# Mutations in an antibody Fv designed against a NifB/NifX family protein

The target was a NifB/NifX family molybdenum-iron cluster-binding protein from Methanomicrobiaceae.

Target sequence, possibly a single domain: MKIAVAKDENIVAEHFGHCHQYALFTVENNQIIEEKLLDAPEHAPGVIPKFLSENGANVVLAGGMGQGAISLFNEMGITVYLGVCGTIEEAIQKYIDGSLVSGQNVCDH

Starting Fv and initial template, with each chain numbered sequentially: VH: EVQLVQSGGGLVQPGRSLRLSCTASGFTFSDYKMSWVRQAPGKGLEWVGFIRTKFVRYTTEYAASVKGRFTISRDDSKSIAYLQMNSLKTEDTAVYYCTRETDTKSYWGQGTLVTVSS VL: DVVMTQSPLSLPVTPGEPASISCRSSQSLVNNNGKTYLDWYLQKPGQSPQLLIYLASNRASGVPDRFSGSGSGTDFTLKISRVEAEDVGVYYCMQNLHNSRITFGPGTKVDIK

The predicted pose of the binder on its target:
């Protein structure tokens, strides 16, 4: 299973589509077995959801994202967690432990 | 500007040990896997190994030619990657590069010469 | 380990002419994500290697558009549409398919005739 986290330095990015990087974690048996840092492609409508899908993401963690991106992820069968705050380390650990709760979308463009 | 500044190296006898250092600046060092690549005089590039981030518990991988003799480590608080070379052989004579790689970018240090000779 | 080969190993060129370098891998470099993990590096005389092409066909930042990469599976090509004097050096292909054991091709030395 692969989990993409919208990245702003060491914290989860508030805006899914405005960050420069995504951290892609491969998790097996509740353990991170691999990590990649993905540079965001140039901004255009629909580009980021396709980019993360092509990199094998099954789950996306972010503070917020626009409704167009949410709809594209849903069509791709990719689970989205919104309202995710704090460090990337905290967020990915909560996801693996099953304690991460999808919250209110902090971005409504 | 990403910079990788290397130090260490020199002439050592076979069977001895040497530690190379690679000091990083211009990026958040703790976020990146760090690699070592070597090049024997007049020869091609050979991957030596890498060390992963804290997220993957600093796990390492090594080329078969150095596994068991070389150890890669890092100090994230100092932004330094290390290559500890033990039981050196004459075939380990090379310029050693540290690198920071992602799928789309690659940054290399200036290289450090290690000469293993009696 | 994935074995990488290159052809030719030495390539004398005339400035202004095209050049082509082949790379072959012992197994497919296409990952489960559909991407092809084949990179091209140039090492100019006296310099550290520099990335030219990543993921088989994408030019790295700052690389002139006379460089292009193509291929998939096990067969790859680097083309220089019009060779310039600054293009001399050794060209390496590299695989990183599994993010565990990286291998380079033997290199192709490009030199002016």

All structures and binding outcomes reported here were computed, and none was measured.

1. Mutating F to W at heavy-chain position 55 sent predicted binding far below that of the template. In CDR-H2, F55 had rested against target F25, E35, I88, E89 and I92, a partly hydrophobic patch spanning strand and helix. The variant could not be placed reliably, perhaps because the larger indole did not fit.

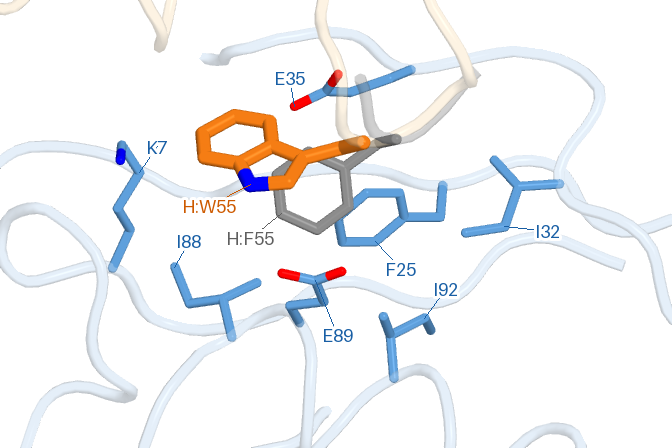
Heavy-chain F to W at position 55, overlaid on the template pose near target F25, I88 and I92, with the old side chain gray, the new one orange and target residues blue. Dashes in these pictures mark polar contacts in a single prediction; a bond that most other predictions lack is treated as absent in the text.

2. Applied to the template, T to R at heavy-chain position 53 and R to A at 57 strongly disfavored modelled binding. T53 had hydrogen-bonded to target E35, while R57 lay against target Q31 and bonded to the I32 backbone. No dependable complex emerged. Crowding at 53 or the shortened side chain at 57 could have been responsible.

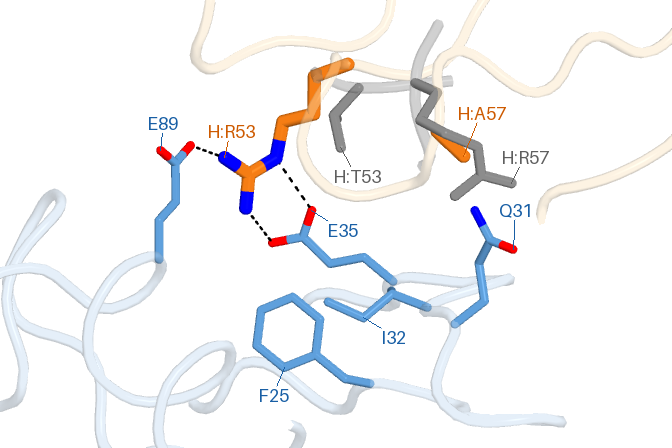
Heavy-chain T to R at position 53 and R to A at 57, with target Q31, I32 and E35.

3. For K to I at heavy-chain position 54 with R to L at 57, the predicted verdict was a large loss. K54 had formed a salt bridge with target E89, and R57 a hydrogen bond to the target backbone. Aliphatic side chains could supply neither, a plausible reason why the binding geometry became uncertain.

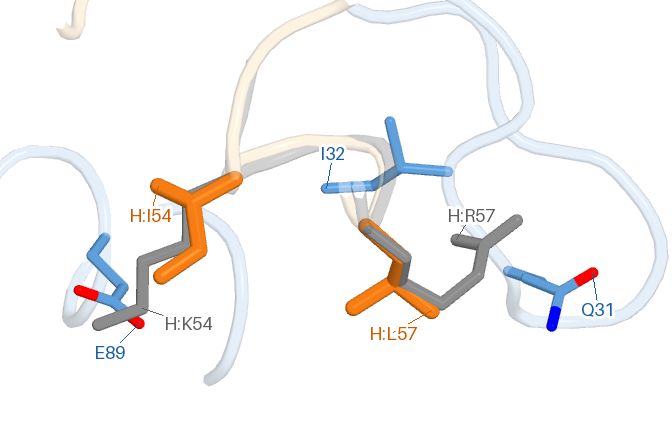
Heavy-chain K to I at position 54 and R to L at 57, overlaid on the template pose near target Q31, I32 and E89.

4. Computed binding after D to L at heavy-chain position 103 deteriorated sharply. This CDR-H3 aspartate had paired with K36 on a target strand. The leucine variant had no convincing placement, suggesting that the site needed a polar group or could not accommodate leucine's shape.

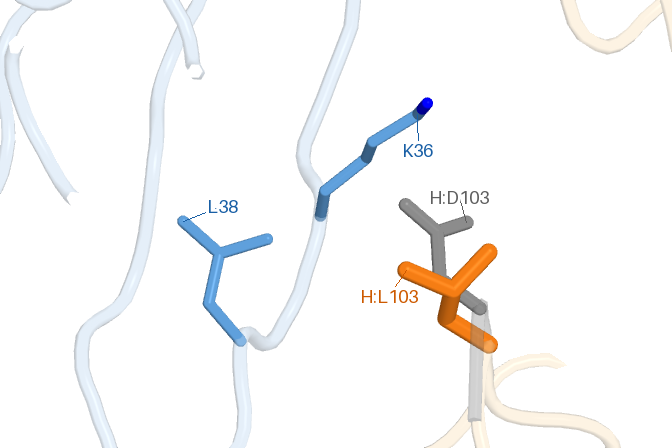
Heavy-chain D to L at position 103, overlaid on the template pose near target K36 and L38.

5. Given R to Q at heavy-chain position 52 and N to D at light-chain position 99, the binder was expected to bind worse. Both original residues had engaged target E34, R52 through a salt bridge and N99, in CDR-L3, through a hydrogen bond. Q52 made no lasting contact, while D99 pressed a negative charge against the glutamate. Both changes probably made its surroundings less favorable.

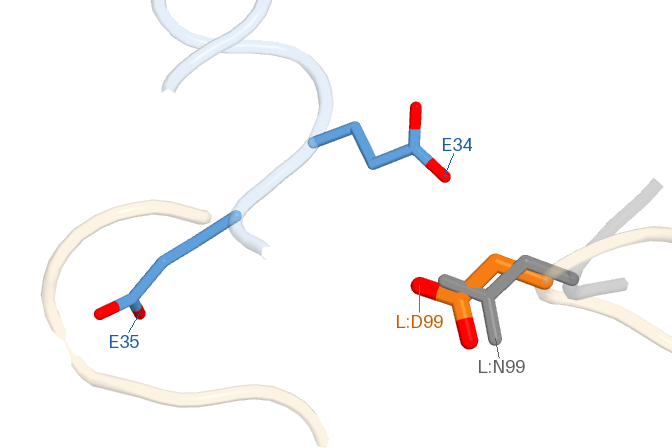
Light-chain N to D at position 99, with target E34 and E35.

6. Mutating F to S at heavy-chain position 55 and D to T at 103 lowered predicted binding greatly, leaving the complex ill-defined. Serine offered little to cover the target patch around F25, and threonine lacked the charge that had paired with target K36. Their separate costs could not be determined.

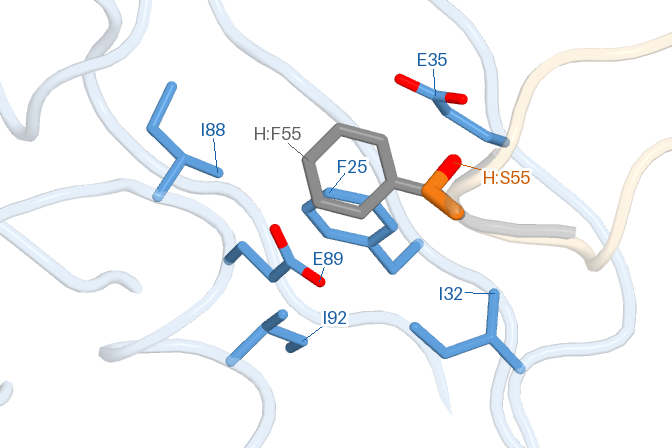
Heavy-chain F to S at position 55, overlaid on the template pose near target F25, I88 and I92.

7. Applied together, D to E at heavy-chain position 31 and F to M at 55 were about neutral for modelled binding. E31, in CDR-H1, preserved the salt bridge to target K7 and added contact with target L37. M55 still met target F25, E35 and E89 but not I88 or I92, and heavy-chain K54 lost its salt bridge. Gains and losses may have cancelled, and the template was kept.

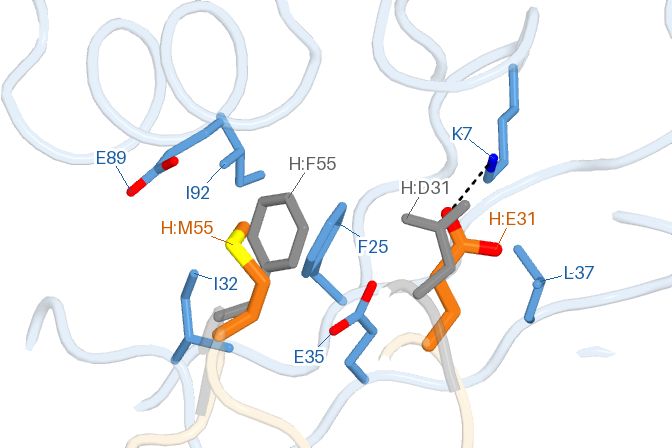
Heavy-chain D to E at position 31 and F to M at 55, with target K7, F25, L37 and E89.

8. For V to L at heavy-chain position 56, the computed result was a large loss. V56 had fitted against the target strand at I32, I33 and E34. One extra carbon and a shifted branch point left no trustworthy model of the complex, suggesting a close steric fit.

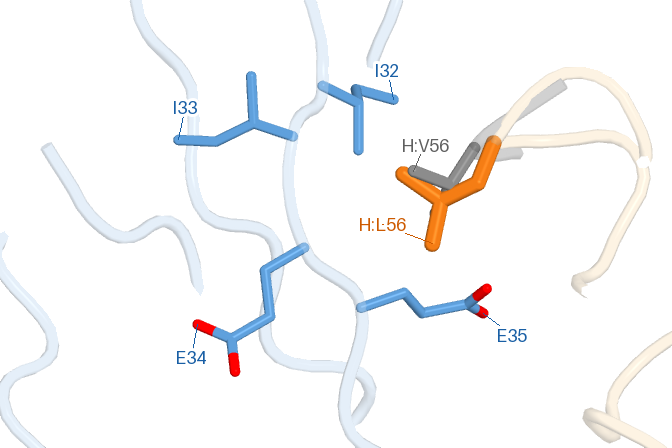
Heavy-chain V to L at position 56, with target I32 through E35.

9. Predicted binding after Y to W at heavy-chain position 32 and D to F at 103 deteriorated severely. Y32 had hydrogen-bonded to target Q21 and leaned on target L37, while D103 had paired with target K36. Both mutations added bulk beside the same strand and may have crowded it, although the variant's position was too uncertain to tell.

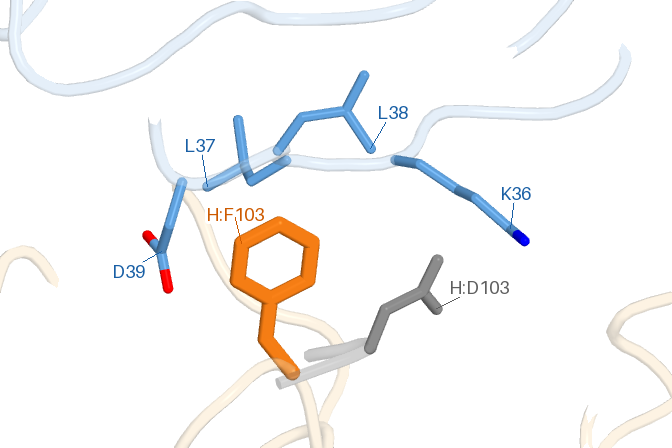
Heavy-chain D to F at position 103, overlaid on the template pose near target K36 through D39.

10. With T to Y at heavy-chain position 53, the binder was expected to bind far worse. Tyrosine retained a hydroxyl, but on a long, rigid ring that probably could not reproduce threonine's hydrogen bond to target E35. No reliable arrangement was found.

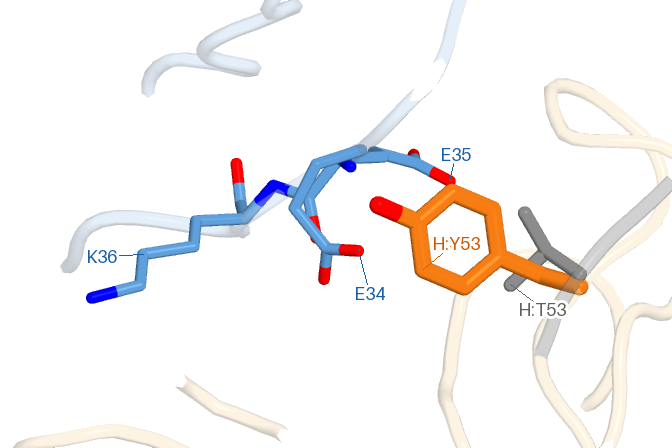
Heavy-chain T to Y at position 53, overlaid on the template pose near target E34, E35 and K36.

11. Mutating S to A at heavy-chain position 106 and K to N at light-chain position 35 brought predicted binding steeply down, with no well-defined complex. K35, in CDR-L1, had hydrogen-bonded to N55 on a target helix, which the shorter asparagine may not have reached. S106 had made no consistent target contact, but an indirect effect on CDR-H3 remained possible.

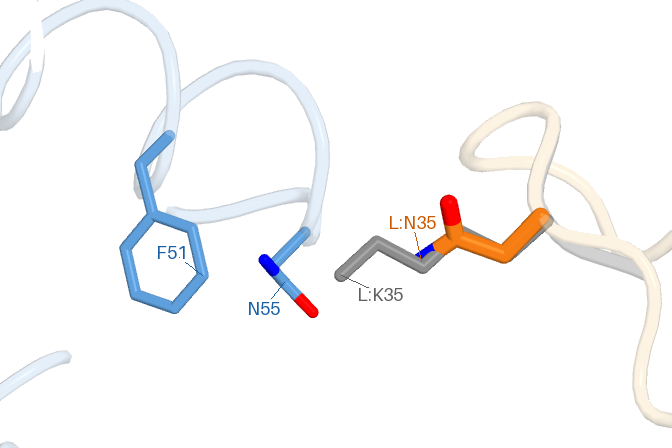
Light-chain K to N at position 35, overlaid on the template pose near target F51 and N55.

12. Applied to the template, T to S at heavy-chain position 53 strongly disfavored computed binding. Serine kept a hydroxyl that could in principle bond to target E35, yet the variant could not be positioned with confidence. The contacts did not explain this, though threonine's methyl group may have oriented the hydroxyl or supported the loop.

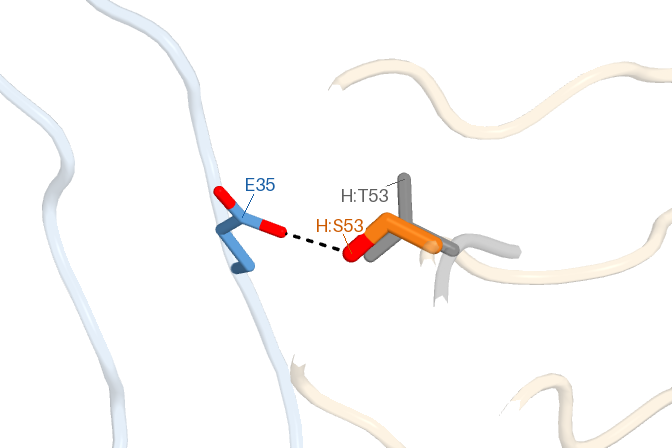
Heavy-chain T to S at position 53, with target E35.

13. For Y to G at heavy-chain position 32 with F to I at 55, the predicted verdict was a large gain. G32 gave up the bond to target Q21 and only grazed L37. I55 kept target F25 and E89, exchanging E35, I88 and I92 for I32. Elsewhere on the heavy chain, D31 gained packing against target K7, T102 gained contact with target L37 and a hydrogen bond to D39, and D103 lost its salt bridge to target K36. Removing the tyrosine may have let CDR-H3 settle against the strand, but neither mutation was tested alone. This design became the template.

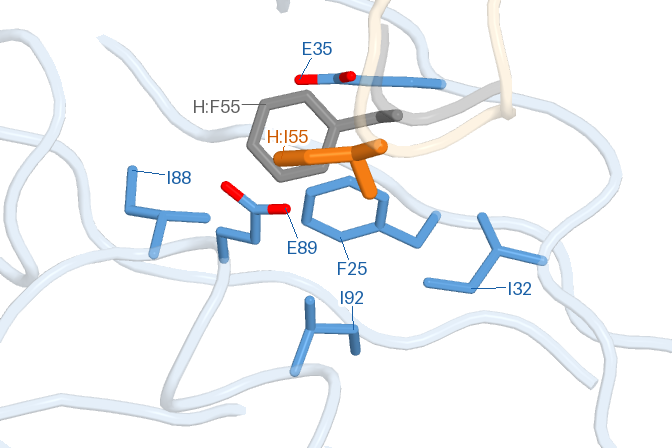
Heavy-chain F to I at position 55, with target F25, I32, E89 and I92.

14. Modelled binding after D to N at heavy-chain position 103 improved. In the new template, D103 touched target L38 and hydrogen-bonded to the target backbone at L37 and D39, but its charge lay close to that of D39. Asparagine preserved these contacts with nearly the same shape and no charge, presumably relieving repulsion. The mutation was carried forward.

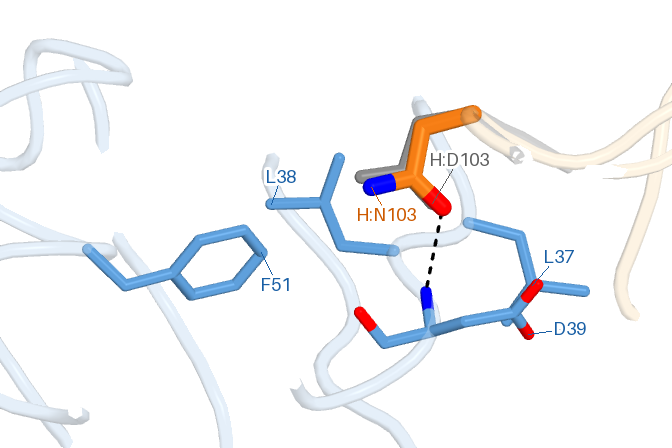
Heavy-chain D to N at position 103, with target L37, L38, D39 and F51.

15. Given N to T at heavy-chain position 103 and N to L at light-chain position 99, the binder was expected to bind far worse. T103 gained a hydrogen bond to the target D39 side chain but lost the backbone-to-backbone bond with L37. L99 surrendered the hydrogen bond to target E34 and only brushed E34 and K36. Heavy-chain S30, K54 and T102 also lost interactions with target N10, E89 and D39, respectively. Branched threonine may have disturbed the backbone pairing, although its effect was not isolated.

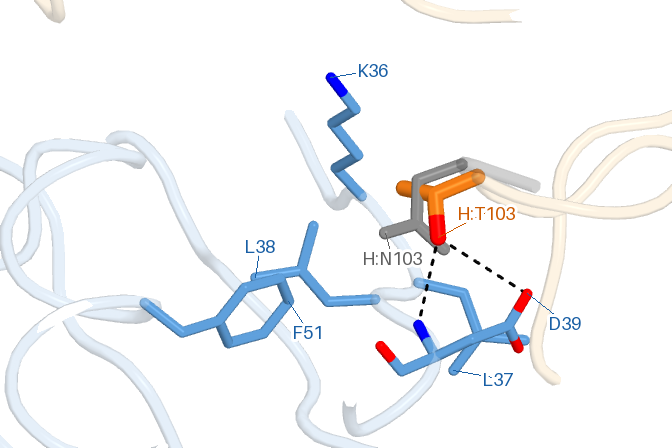
Heavy-chain N to T at position 103, with target K36 through D39 and F51.

16. Mutating K to L at light-chain position 35 and N to L at 99 raised predicted binding. K35 had by now only skimmed target E54, whereas L35 lay against both E54 and N55 on the helix. L99 kept contact with target E34 without a hydrogen bond. Better packing apparently outweighed this loss and those of the heavy-chain S30 and K54 interactions. Because L99 and both heavy-chain losses were shared with design 15, T103 became the likelier cause of that earlier decline. Both leucines entered the template.

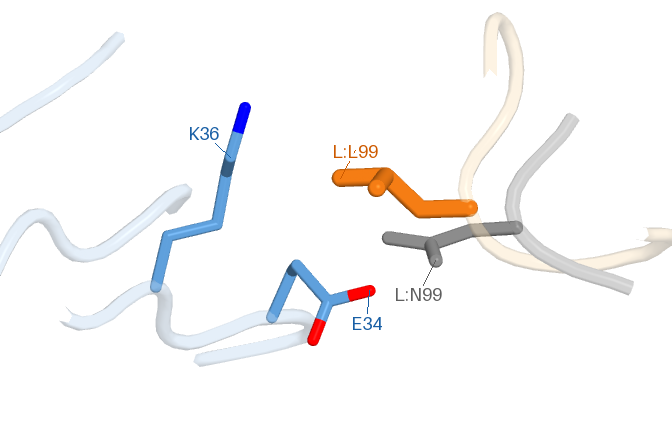
Light-chain N to L at position 99, with target E34 and K36.

17. Applied to the template, R to W at heavy-chain position 52 and N to H at 103 strongly disfavored modelled binding. Tryptophan could not replace arginine's salt bridge to target E34, and histidine introduced a ring where asparagine had fitted along target L37 through D39. Either might explain why no credible complex formed.

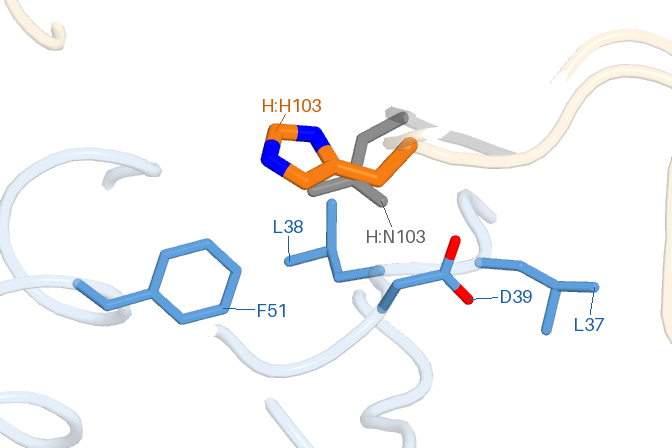
Heavy-chain N to H at position 103, overlaid on the template pose near target L37, L38 and D39.

18. For I to Y at heavy-chain position 55 with V to Y at 56, the computed result was a large loss. I55 had contacted target F25, I32 and E89, and V56 the target strand from I32 through E35. Two adjacent rings probably overfilled this space, though the variant's placement was unresolved.

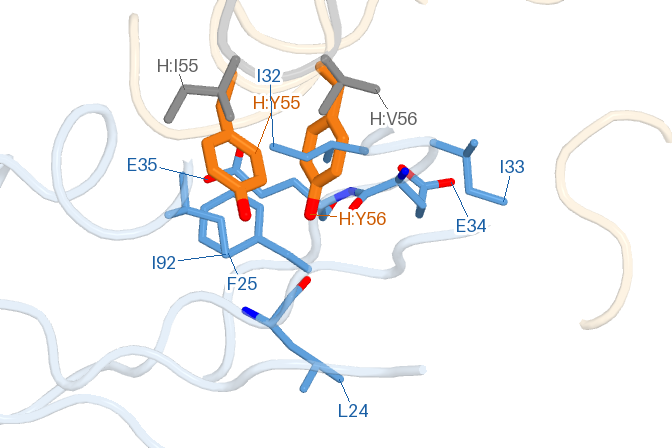
Heavy-chain I to Y at position 55 and V to Y at 56, overlaid on the template pose near target F25 and I32 through E35.

Design 16 was the best overall, with a confidently modelled interface and predicted binding far above that of the start. It carried heavy-chain G32, I55 and N103 and light-chain L35 and L99.

Final sequence: VH: EVQLVQSGGGLVQPGRSLRLSCTASGFTFSDGKMSWVRQAPGKGLEWVGFIRTKIVRYTTEYAASVKGRFTISRDDSKSIAYLQMNSLKTEDTAVYYCTRETNTKSYWGQGTLVTVSS VL: DVVMTQSPLSLPVTPGEPASISCRSSQSLVNNNGLTYLDWYLQKPGQSPQLLIYLASNRASGVPDRFSGSGSGTDFTLKISRVEAEDVGVYYCMQNLHLSRITFGPGTKVDIK

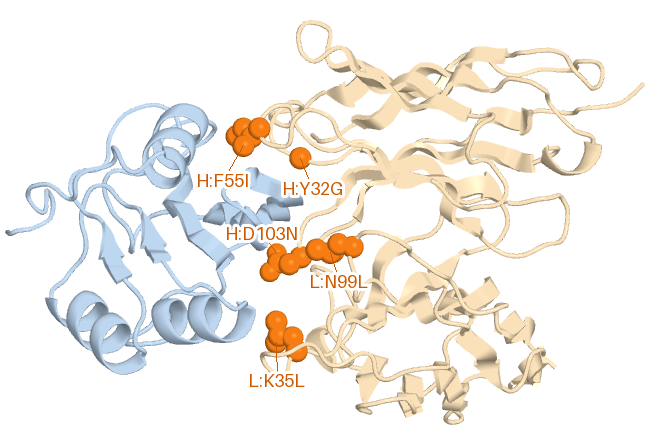
The final complex, with the target pale blue, the binder pale orange and side chains that differ from the start shown as orange spheres.

The predictions favored a binder that followed the target's strand residues from Q31 to D39 and met their charges. On the heavy chain, K33 and R52 formed salt bridges with target E34, K105 with target D39 and D31 with target K7, while T102 and T104 hydrogen-bonded to target D39. Heavy-chain R57 bonded to the target I32 backbone, and both designs that replaced it fared far worse, though each carried another mutation.

Close to the strand, the models preferred compact heavy-chain side chains: threonine at 53 for target E35, valine at 56, and neutral, polar asparagine at 103 for the target backbone at L37 and D39. Position 55 suited a moderately sized hydrophobic residue facing target F25. Isoleucine there with glycine at 32 was favored only as a pair, as were the light-chain leucines at 35 and 99 against target E54, N55 and E34.

The predictions argued against acidic side chains beside target E34 or D39, the loss of heavy-chain R52, and added bulk at heavy-chain positions 53, 55, 56 or 103. Even the conservative heavy-chain mutations T to S at 53 and V to L at 56 carried large predicted costs.